Interviewer: The target is large ribosomal subunit protein uL5 from Symbiobacterium thermophilum: MANLKTKYQQEVAPALQKQFNYKNVMMIPRLEKIVINVGLGEAVQNAKALDAAVADIAAIAGQRPVITRAKKSISSFKIRTGMPIGCKVTLRGERMWDFLEKLIYVALPRVRDFRGVSPKSFDGRGNYALGLKEQLLFPEIDYDKVDKIRGMDVIIVTTAKTDEEAKALLKGLGMPFAER

The starting design is a 75-residue minibinder: RREAAERRARRFLAEVQANEDDFDDEEVRAQVRHFFRELIRQLLRALGEDDDDGVDLYQMTIEEYRELLERLLRR

Here is the predicted structure of the unmutated complex.
């Protein structure tokens, strides 16, 4: 059971309702899903790199990722539509909450010289994108088995209508935004 | 080689501009961020600079990536 889900229900959702004066509970922003994406680009030709990325994400997320494929040709990288270019996993429900808790309270504190995450990485629609420079931030990754340090994108999708509401949601859950 | 990295970067910028309509797709945005990072690293290495030179390539928006890449191409 994820402590953050309980915190959202008991503390964060009521605080958001008061802060933004929502007229009904359906208007209160919620987490919809978290997407973890690893892009490999030209490394798609290296089957070891793809397999390693899949294994890393499976260990971190507790769910096997799917291969991502190019939706359009990208001629600058000689990529045709349909070619594998990375992997992603989409987390919902309990796995989503478990991952978010691990991200905020385990992984982010391990970032070297951590000064907070950017408050500007919202997409204008209440969704937040966070890049992590290395997979080693997560305890599931065995340092001795890593062949290459590899970054990832974590996209937190919410039902918030504005970036302000989404930021308040994530801040209430403990996301360590930098003051900038 | 620097010239090859610069040509690839210019081609990518043109492709991004030509496909702006697809930027509402989260998967497309993730792919674009990845390729911006790769290009910026390649160009920094070609310029003889450390790719860890205080620039956090994982904390940038797509517009910030575009601006950085354009600045590097002007050098």
């Amino acid at each position: 059971m994820a402590n953050l889900k309980t915190k959202y229900q008991q503390e964060v959702a009521p605080a958001l309702q008061k802060q933004f004066n929502y007229k009904n509970v359906m208007m209160i922003p919620r987490l919809e899903k978290i997407v973890i994406n690893v892009g490999l680009g030209e490394a798609v030709q290296n089957a070891k790199a793809l397999d390693a990325a899949v294994a890393d994400i499976a260990a971190i997320a507790g769910q096997r990722p799917v291969i991502t494929r190019a939706k359009k040709s990208i001629s600058s990288f000689k990529i045709r539509t349909g070619m594998p270019i990375g992997c992603k996993v989409t987390l919902r429900g309990e796995r989503m909450w478990d991952f978010l808790e691990k991200l905020i309270y385990v992984a982010l504190p391990r970032v070297r010289d951590f000064r907070g995450v950017s408050p500007k990485s919202f997409d204008g629609r209440g969704n937040y994108a966070l890049g992590l420079k290395e997979q080693l931030l997560f305890p599931e990754i065995d340092y001795d088995k890593v062949d290459k340090i590899r970054g990832m994108d974590v996209i937190i999708v919410t039902t918030a209508k504005t970036d302000e509401e989404a930021k308040a949601l994530l801040k209430g859950l403990g996301m360590p935004f930098a003051e900038r | 080689r620097r010239e090859a990295a610069e040509r690839r970067a210019r081609r990518f910028l043109a492709e991004v501009q030509a496909n702006e309509d697809d930027f509402d797709d989260e998967e497309v945005r993730a792919q674009v961020r990845h390729f911006f990072r790769e290009l910026i690293r390649q160009l920094l290495r070609a310029l003889g600079e450390d790719d860890d030179d205080g620039v956090d390539l994982y904390q940038m928006t797509i517009e910030e990536y575009r601006e950085l890449l354009e600045r590097l191409l002007r050098r």

How does it sit?

Designer: Its first helix runs along the target's Lys71–Ile79 loop, its second reaches from that loop across the neighbouring strands, and a later loop lies beside target Gly131. All structures and binding outcomes here are computational estimates, and none has been measured.

Interviewer: The first mutant is Glu15→Asp + Asn19→Pro + Glu27→Leu + Phe35→Ile. What happens?

Designer: It ranks lower, with no reliable placement. In the baseline, Glu15 hydrogen-bonds to target Ser75 and Ser76, Asn19 bonds to Lys72, Glu27 pairs with Lys71 and Lys88, and Phe35 nestles against Ile74, Phe77 and Ile79. Any of these could suffer, and proline may distort the helix.

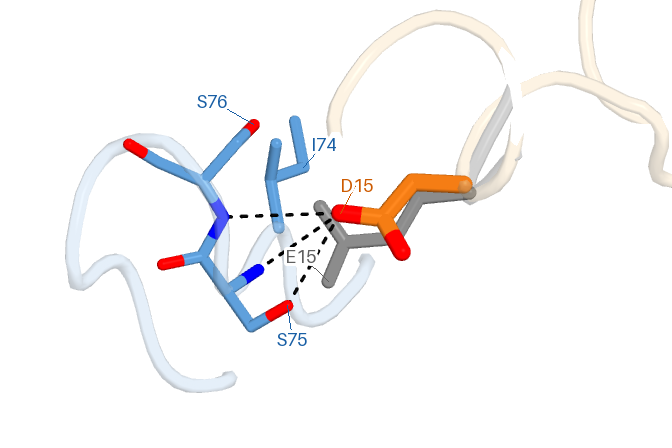
Glu15→Asp beside target Ile74, Ser75 and Ser76, with the old side chain gray, the new one orange and target residues blue. Throughout, dashed lines are the polar contacts of just the one model drawn; the text counts only contacts that most of the models share.

Interviewer: And Gln31→Asn + Arg33→Trp + Arg37→His + Tyr58→Gln?

Designer: The predicted effect is negative, and the pose uncertain. Histidine probably cannot maintain Arg37's salt bridge to target Asp153, while glutamine lacks the ring Tyr58 lays against the target's Gly131–Lys133 stretch and Gly151.

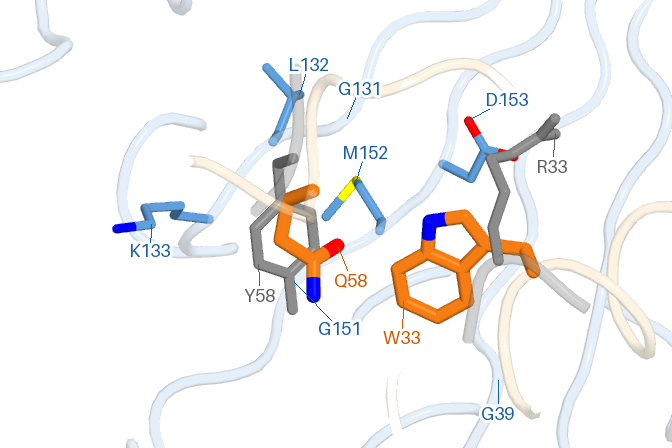
Tyr58→Gln and Arg33→Trp near target Gly131, Lys133 and Asp153.

Interviewer: What about Arg11→Gln + Glu26→Ser + Phe35→Val + Tyr58→Glu?

Designer: It comes out behind, without a dependable pose. Two aromatic rings go at once, and serine offers target Ile155 less surface than Glu26 does, so lost packing is a plausible cause.

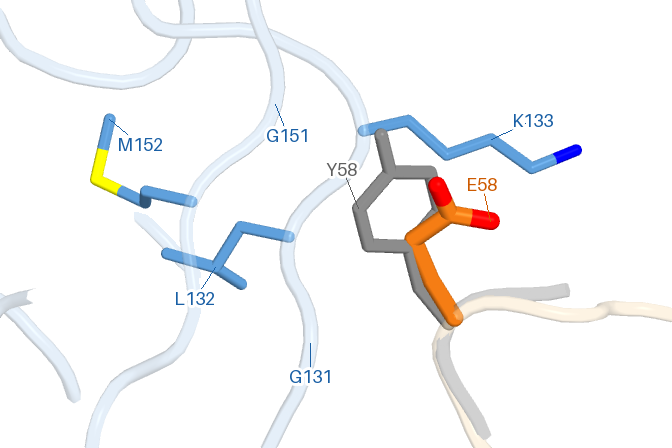
Tyr58→Glu by target Gly131, Leu132 and Lys133.

Interviewer: How does Arg11→Lys + Gln31→Arg + Phe35→Trp + Glu38→Gly fare?

Designer: It is predicted to be harmful, and its position is unresolved. Tryptophan may crowd Phe35's niche, arginine brings charge toward target Ile85, and glycine removes the side chain that Glu38 rests on target Phe77.

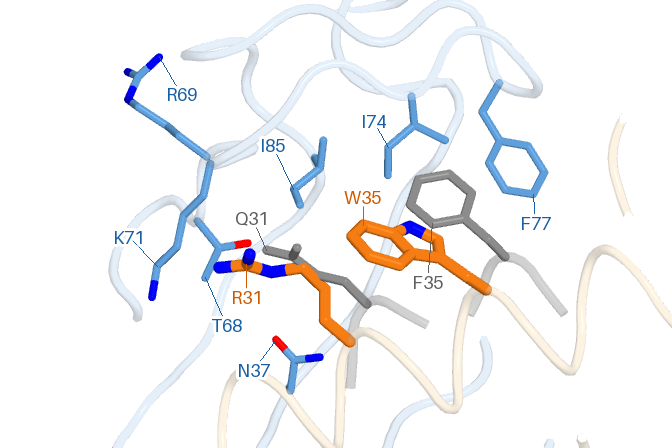
Phe35→Trp and Gln31→Arg near target Ile74, Phe77 and Ile85.

Interviewer: Take Arg1→Ser + Glu26→Leu + Gln31→Phe + Leu39→Ala.

Designer: That ranks higher and becomes the baseline. On the second helix, Leu26 keeps the contact with target Ile155, and Phe31 reaches beyond Ile85 to Ala70 and Ile74. Matching nonpolar surfaces may outweigh Ala39's fainter touch on target Phe77 and the loss of Arg8's salt bridge to target Glu42.

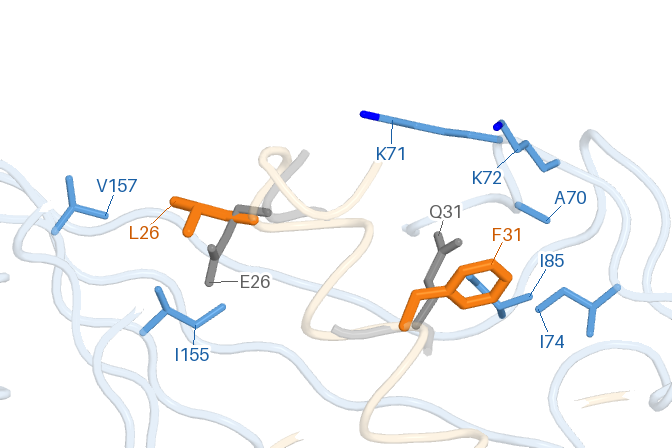
Gln31→Phe and Glu26→Leu with target Ala70, Ile74, Ile85 and Ile155.

Interviewer: Where does Arg11→Tyr + Glu27→Asp + Phe35→Tyr + Tyr58→Ile land?

Designer: Far behind in the prediction, with no trustworthy pose. Tyr35 would bring a hydroxyl into the oily patch around target Phe77, and branched Ile58 may fit poorly where a flat ring lies against target Gly131.

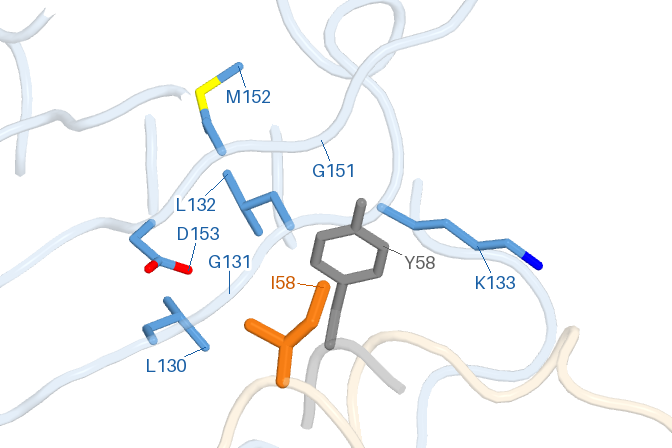
Tyr58→Ile near target Gly131, Leu132 and Gly151.

Interviewer: And Asp22→Glu + Tyr58→His + Glu64→Gln?

Designer: It ranks much lower and cannot be placed reliably. Lengthening Asp22 could upset its salt bridge to target Lys72, and histidine is a smaller, more polar ring than Tyr58. Glu64 only grazes target Lys120 in the baseline.

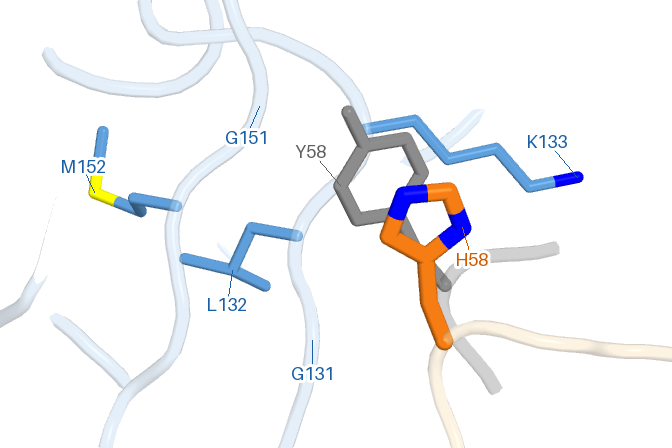
Tyr58→His beside target Gly131, Lys133 and Gly151.

Interviewer: What does Asp25→Glu + Glu64→Tyr do?

Designer: The predicted effect is strongly negative, leaving the pose in doubt. Asp25, in the loop before the second helix, pairs with target Lys71, but glutamate keeps that charge, and Glu64 is peripheral. The contacts don't explain so large a drop.

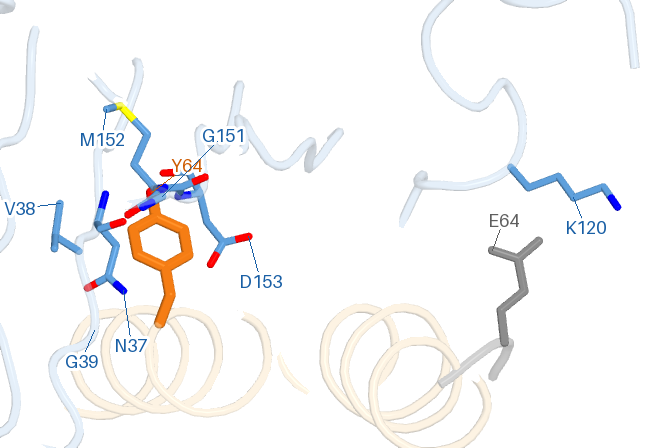
Glu64→Tyr overlaid on the baseline's pose, with target Lys120, Met152 and Asp153.

Interviewer: How about Glu15→Leu + Glu27→Met?

Designer: It comes out behind, with no settled pose. Both changes trade a carboxylate for a nonpolar group, which can neither hydrogen-bond to target Ser75 and Ser76 nor form salt bridges with Lys71 and Lys88.

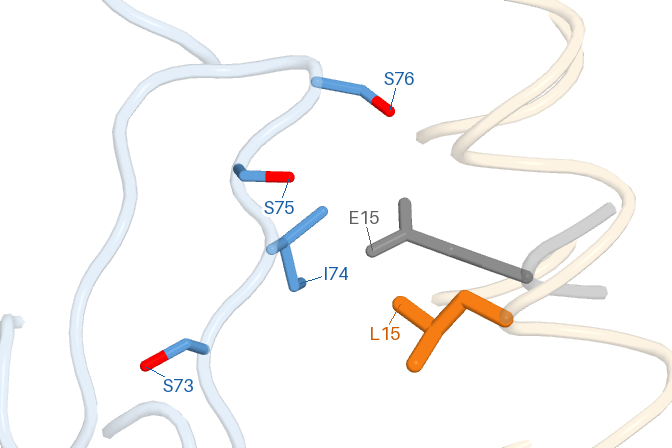
Glu15→Leu next to target Ile74, Ser75 and Ser76.

Interviewer: Next is Asn19→Ile + Asp24→Gly + Gln42→Glu.

Designer: This is predicted to be helpful and is carried forward. Ile19 leans against target Lys72 in place of a hydrogen bond, perhaps favoring the lysine's hydrocarbon stem. Gly24 gives up a salt bridge to target Arg125, and binder Glu42 makes no lasting contact, so the source of the gain is unclear.

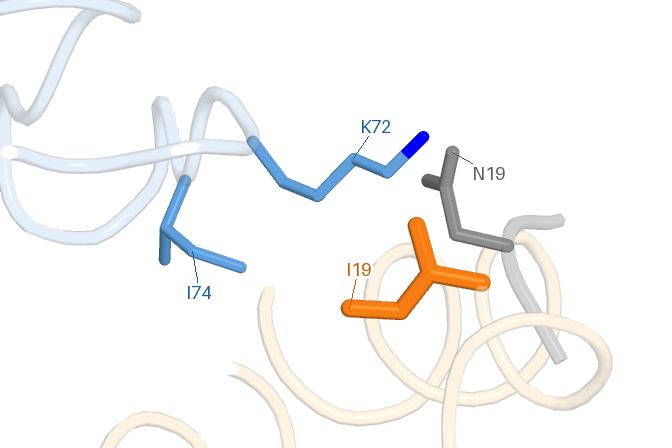
Asn19→Ile with target Lys72 and Ile74.

Interviewer: And Arg11→Gln + His34→Phe?

Designer: The pair comes out ahead and joins the baseline. Gln11 still touches target Ser76. Phe34 loses histidine's hydrogen bond to the backbone of target Gly41 but still covers Gly39 and Leu40, where a less polar ring may be easier to bury.

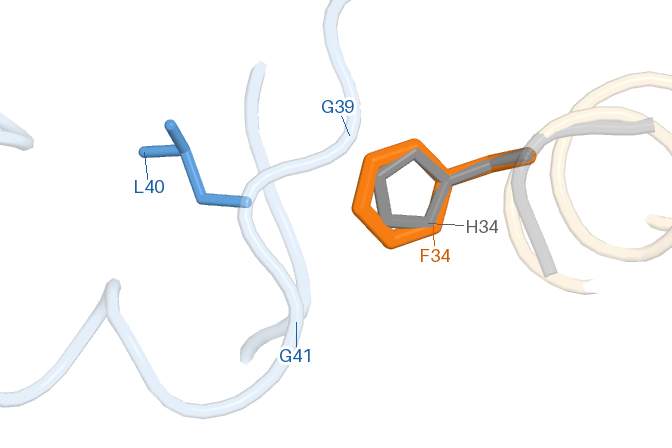
His34→Phe against target Gly39, Leu40 and Gly41.

Interviewer: What follows from Phe12→Leu + Glu15→Leu?

Designer: It is predicted to be very harmful. Leu12 loses Phe12's contact with target Ile74 and scarcely reaches Phe77. Leu15 still meets Ile74, but the hydrogen bonds to the side chains and backbone of target Ser75 and Ser76 vanish. A new bond from Gln11 to Ser76 apparently cannot compensate.

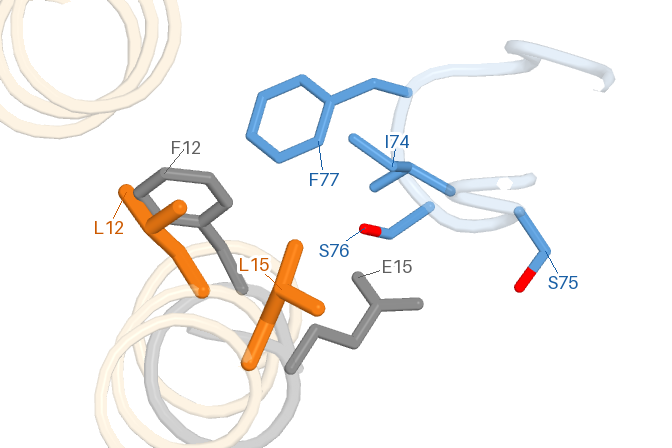
Glu15→Leu and Phe12→Leu along target Ile74, Ser75, Ser76 and Phe77.

Interviewer: What of Gln11→Met + Phe31→Gln?

Designer: It is predicted to be harmless but about level, so the baseline stays. Gln31 gives up most of the ring's packing, keeps target Ile85 and hydrogen-bonds to the backbone of Lys71, while Met11 adds contact with target Ser75. These may offset each other, so phenylalanine at 31 does not look essential.

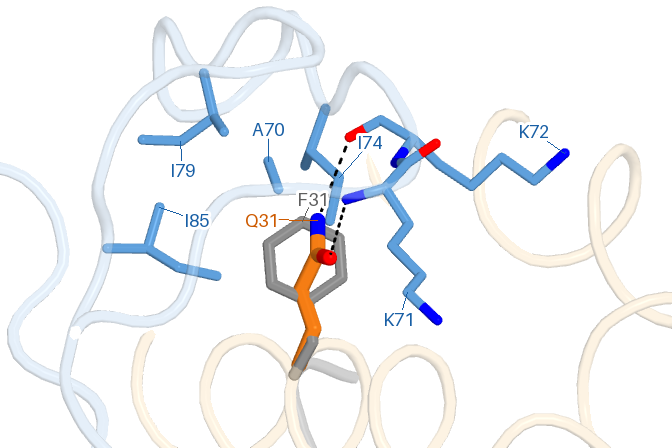
Phe31→Gln among target Lys71, Ile74, Ile79 and Ile85.

Interviewer: Consider Arg8→Glu + Gln11→Pro + Leu26→Phe + Arg29→Glu.

Designer: It ranks far lower, with no credible placement. Proline could disrupt the first helix where Arg8 and Gln11 meet target Ser76. Glu29 would put negative charge near target Asp123, and Phe26 may be too bulky beside target Ile155.

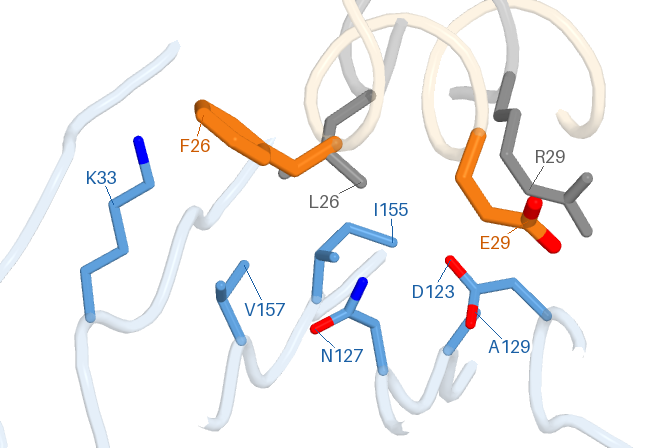
Leu26→Phe and Arg29→Glu near target Asp123, Ile155 and Val157.

Interviewer: And Leu26→Tyr + Glu38→Gln + Ala39→Phe + Glu64→Lys?

Designer: This falls well behind in the prediction, and its pose is unreliable. Large rings replace Leu26 against target Ile155 and Ala39 against target Phe77. Crowding is plausible, though the other changes could contribute.

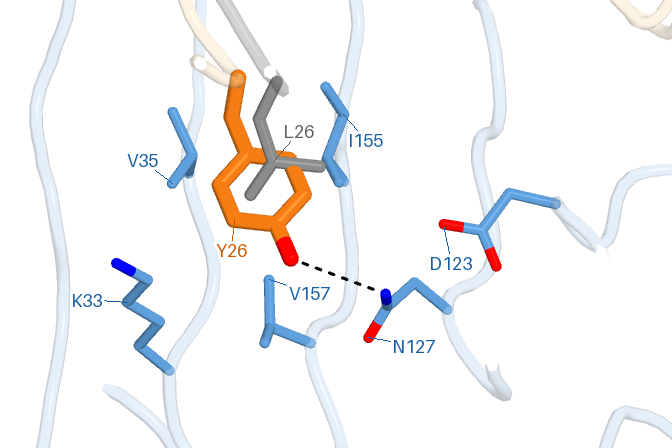
Leu26→Tyr near target Val35, Ile155 and Val157.

Interviewer: How does Glu6→Ala + Arg8→Lys + Glu27→Asp + Glu70→Arg do?

Designer: The predicted effect is positive, and these changes are kept. Asp27 retains the salt bridges to target Lys71 and Lys88, and Lys8 stays against target Ser76 and Phe77, though without arginine's hydrogen bond. Binder positions 6 and 70 make no stable target contact. The unchanged Arg29 gains a salt bridge to target Asp123 and a hydrogen bond to the backbone of Ser121, which may explain the improvement.

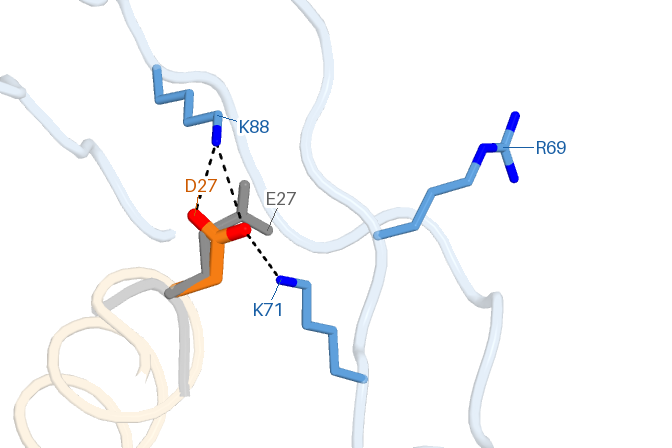
Glu27→Asp with target Arg69, Lys71 and Lys88.

Interviewer: Which design is best overall?

Designer: That last mutant, which ranks far above the start and has a confidently predicted interface: SREAAARKARQFLAEVQAIEDDFGDLDVRAFVRFFFREAIRELLRALGEDDDDGVDLYQMTIEEYRELLRRLLRR

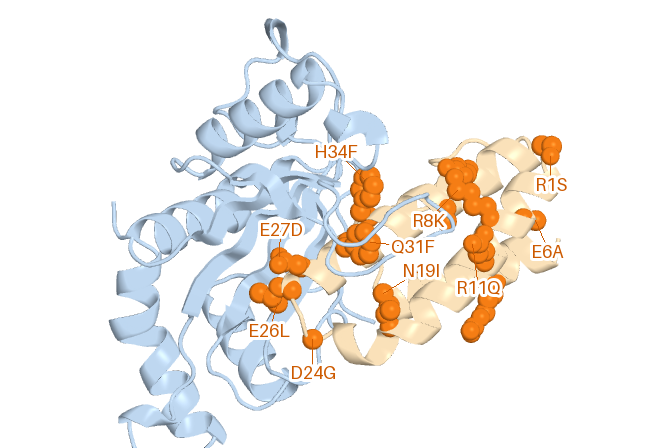
The final complex, with the target pale blue, the binder pale orange and side chains that differ from the start as orange spheres.

Interviewer: So what does this target want from a binder?

Designer: The predictions favor binder Phe12 and Phe35 on the target's nonpolar patch of Ile74, Phe77 and Ile79, Glu15 bonding to its Ser75 and Ser76, and Tyr58 against its Gly131–Lys133 stretch. Every mutant replacing one of those binder residues ranks lower, although always with other changes alongside.

Around that core, they favor leucine at binder position 26 against target Ile155 and Val157, and phenylalanine at 34 over target Gly39 and Leu40. Positions 11 and 31 seem more tolerant. Charges should complement the target: acids at binder positions 22, 25 and 27 for its Lys71, Lys72 and Lys88, and arginines at 29, 33 and 37 for its Asp123 and Asp153. With the caveat that no change is isolated, the predictions argue against prolines in the first helix, bulky rings at 26, and nonpolar replacements for Glu15 or the acid at 27.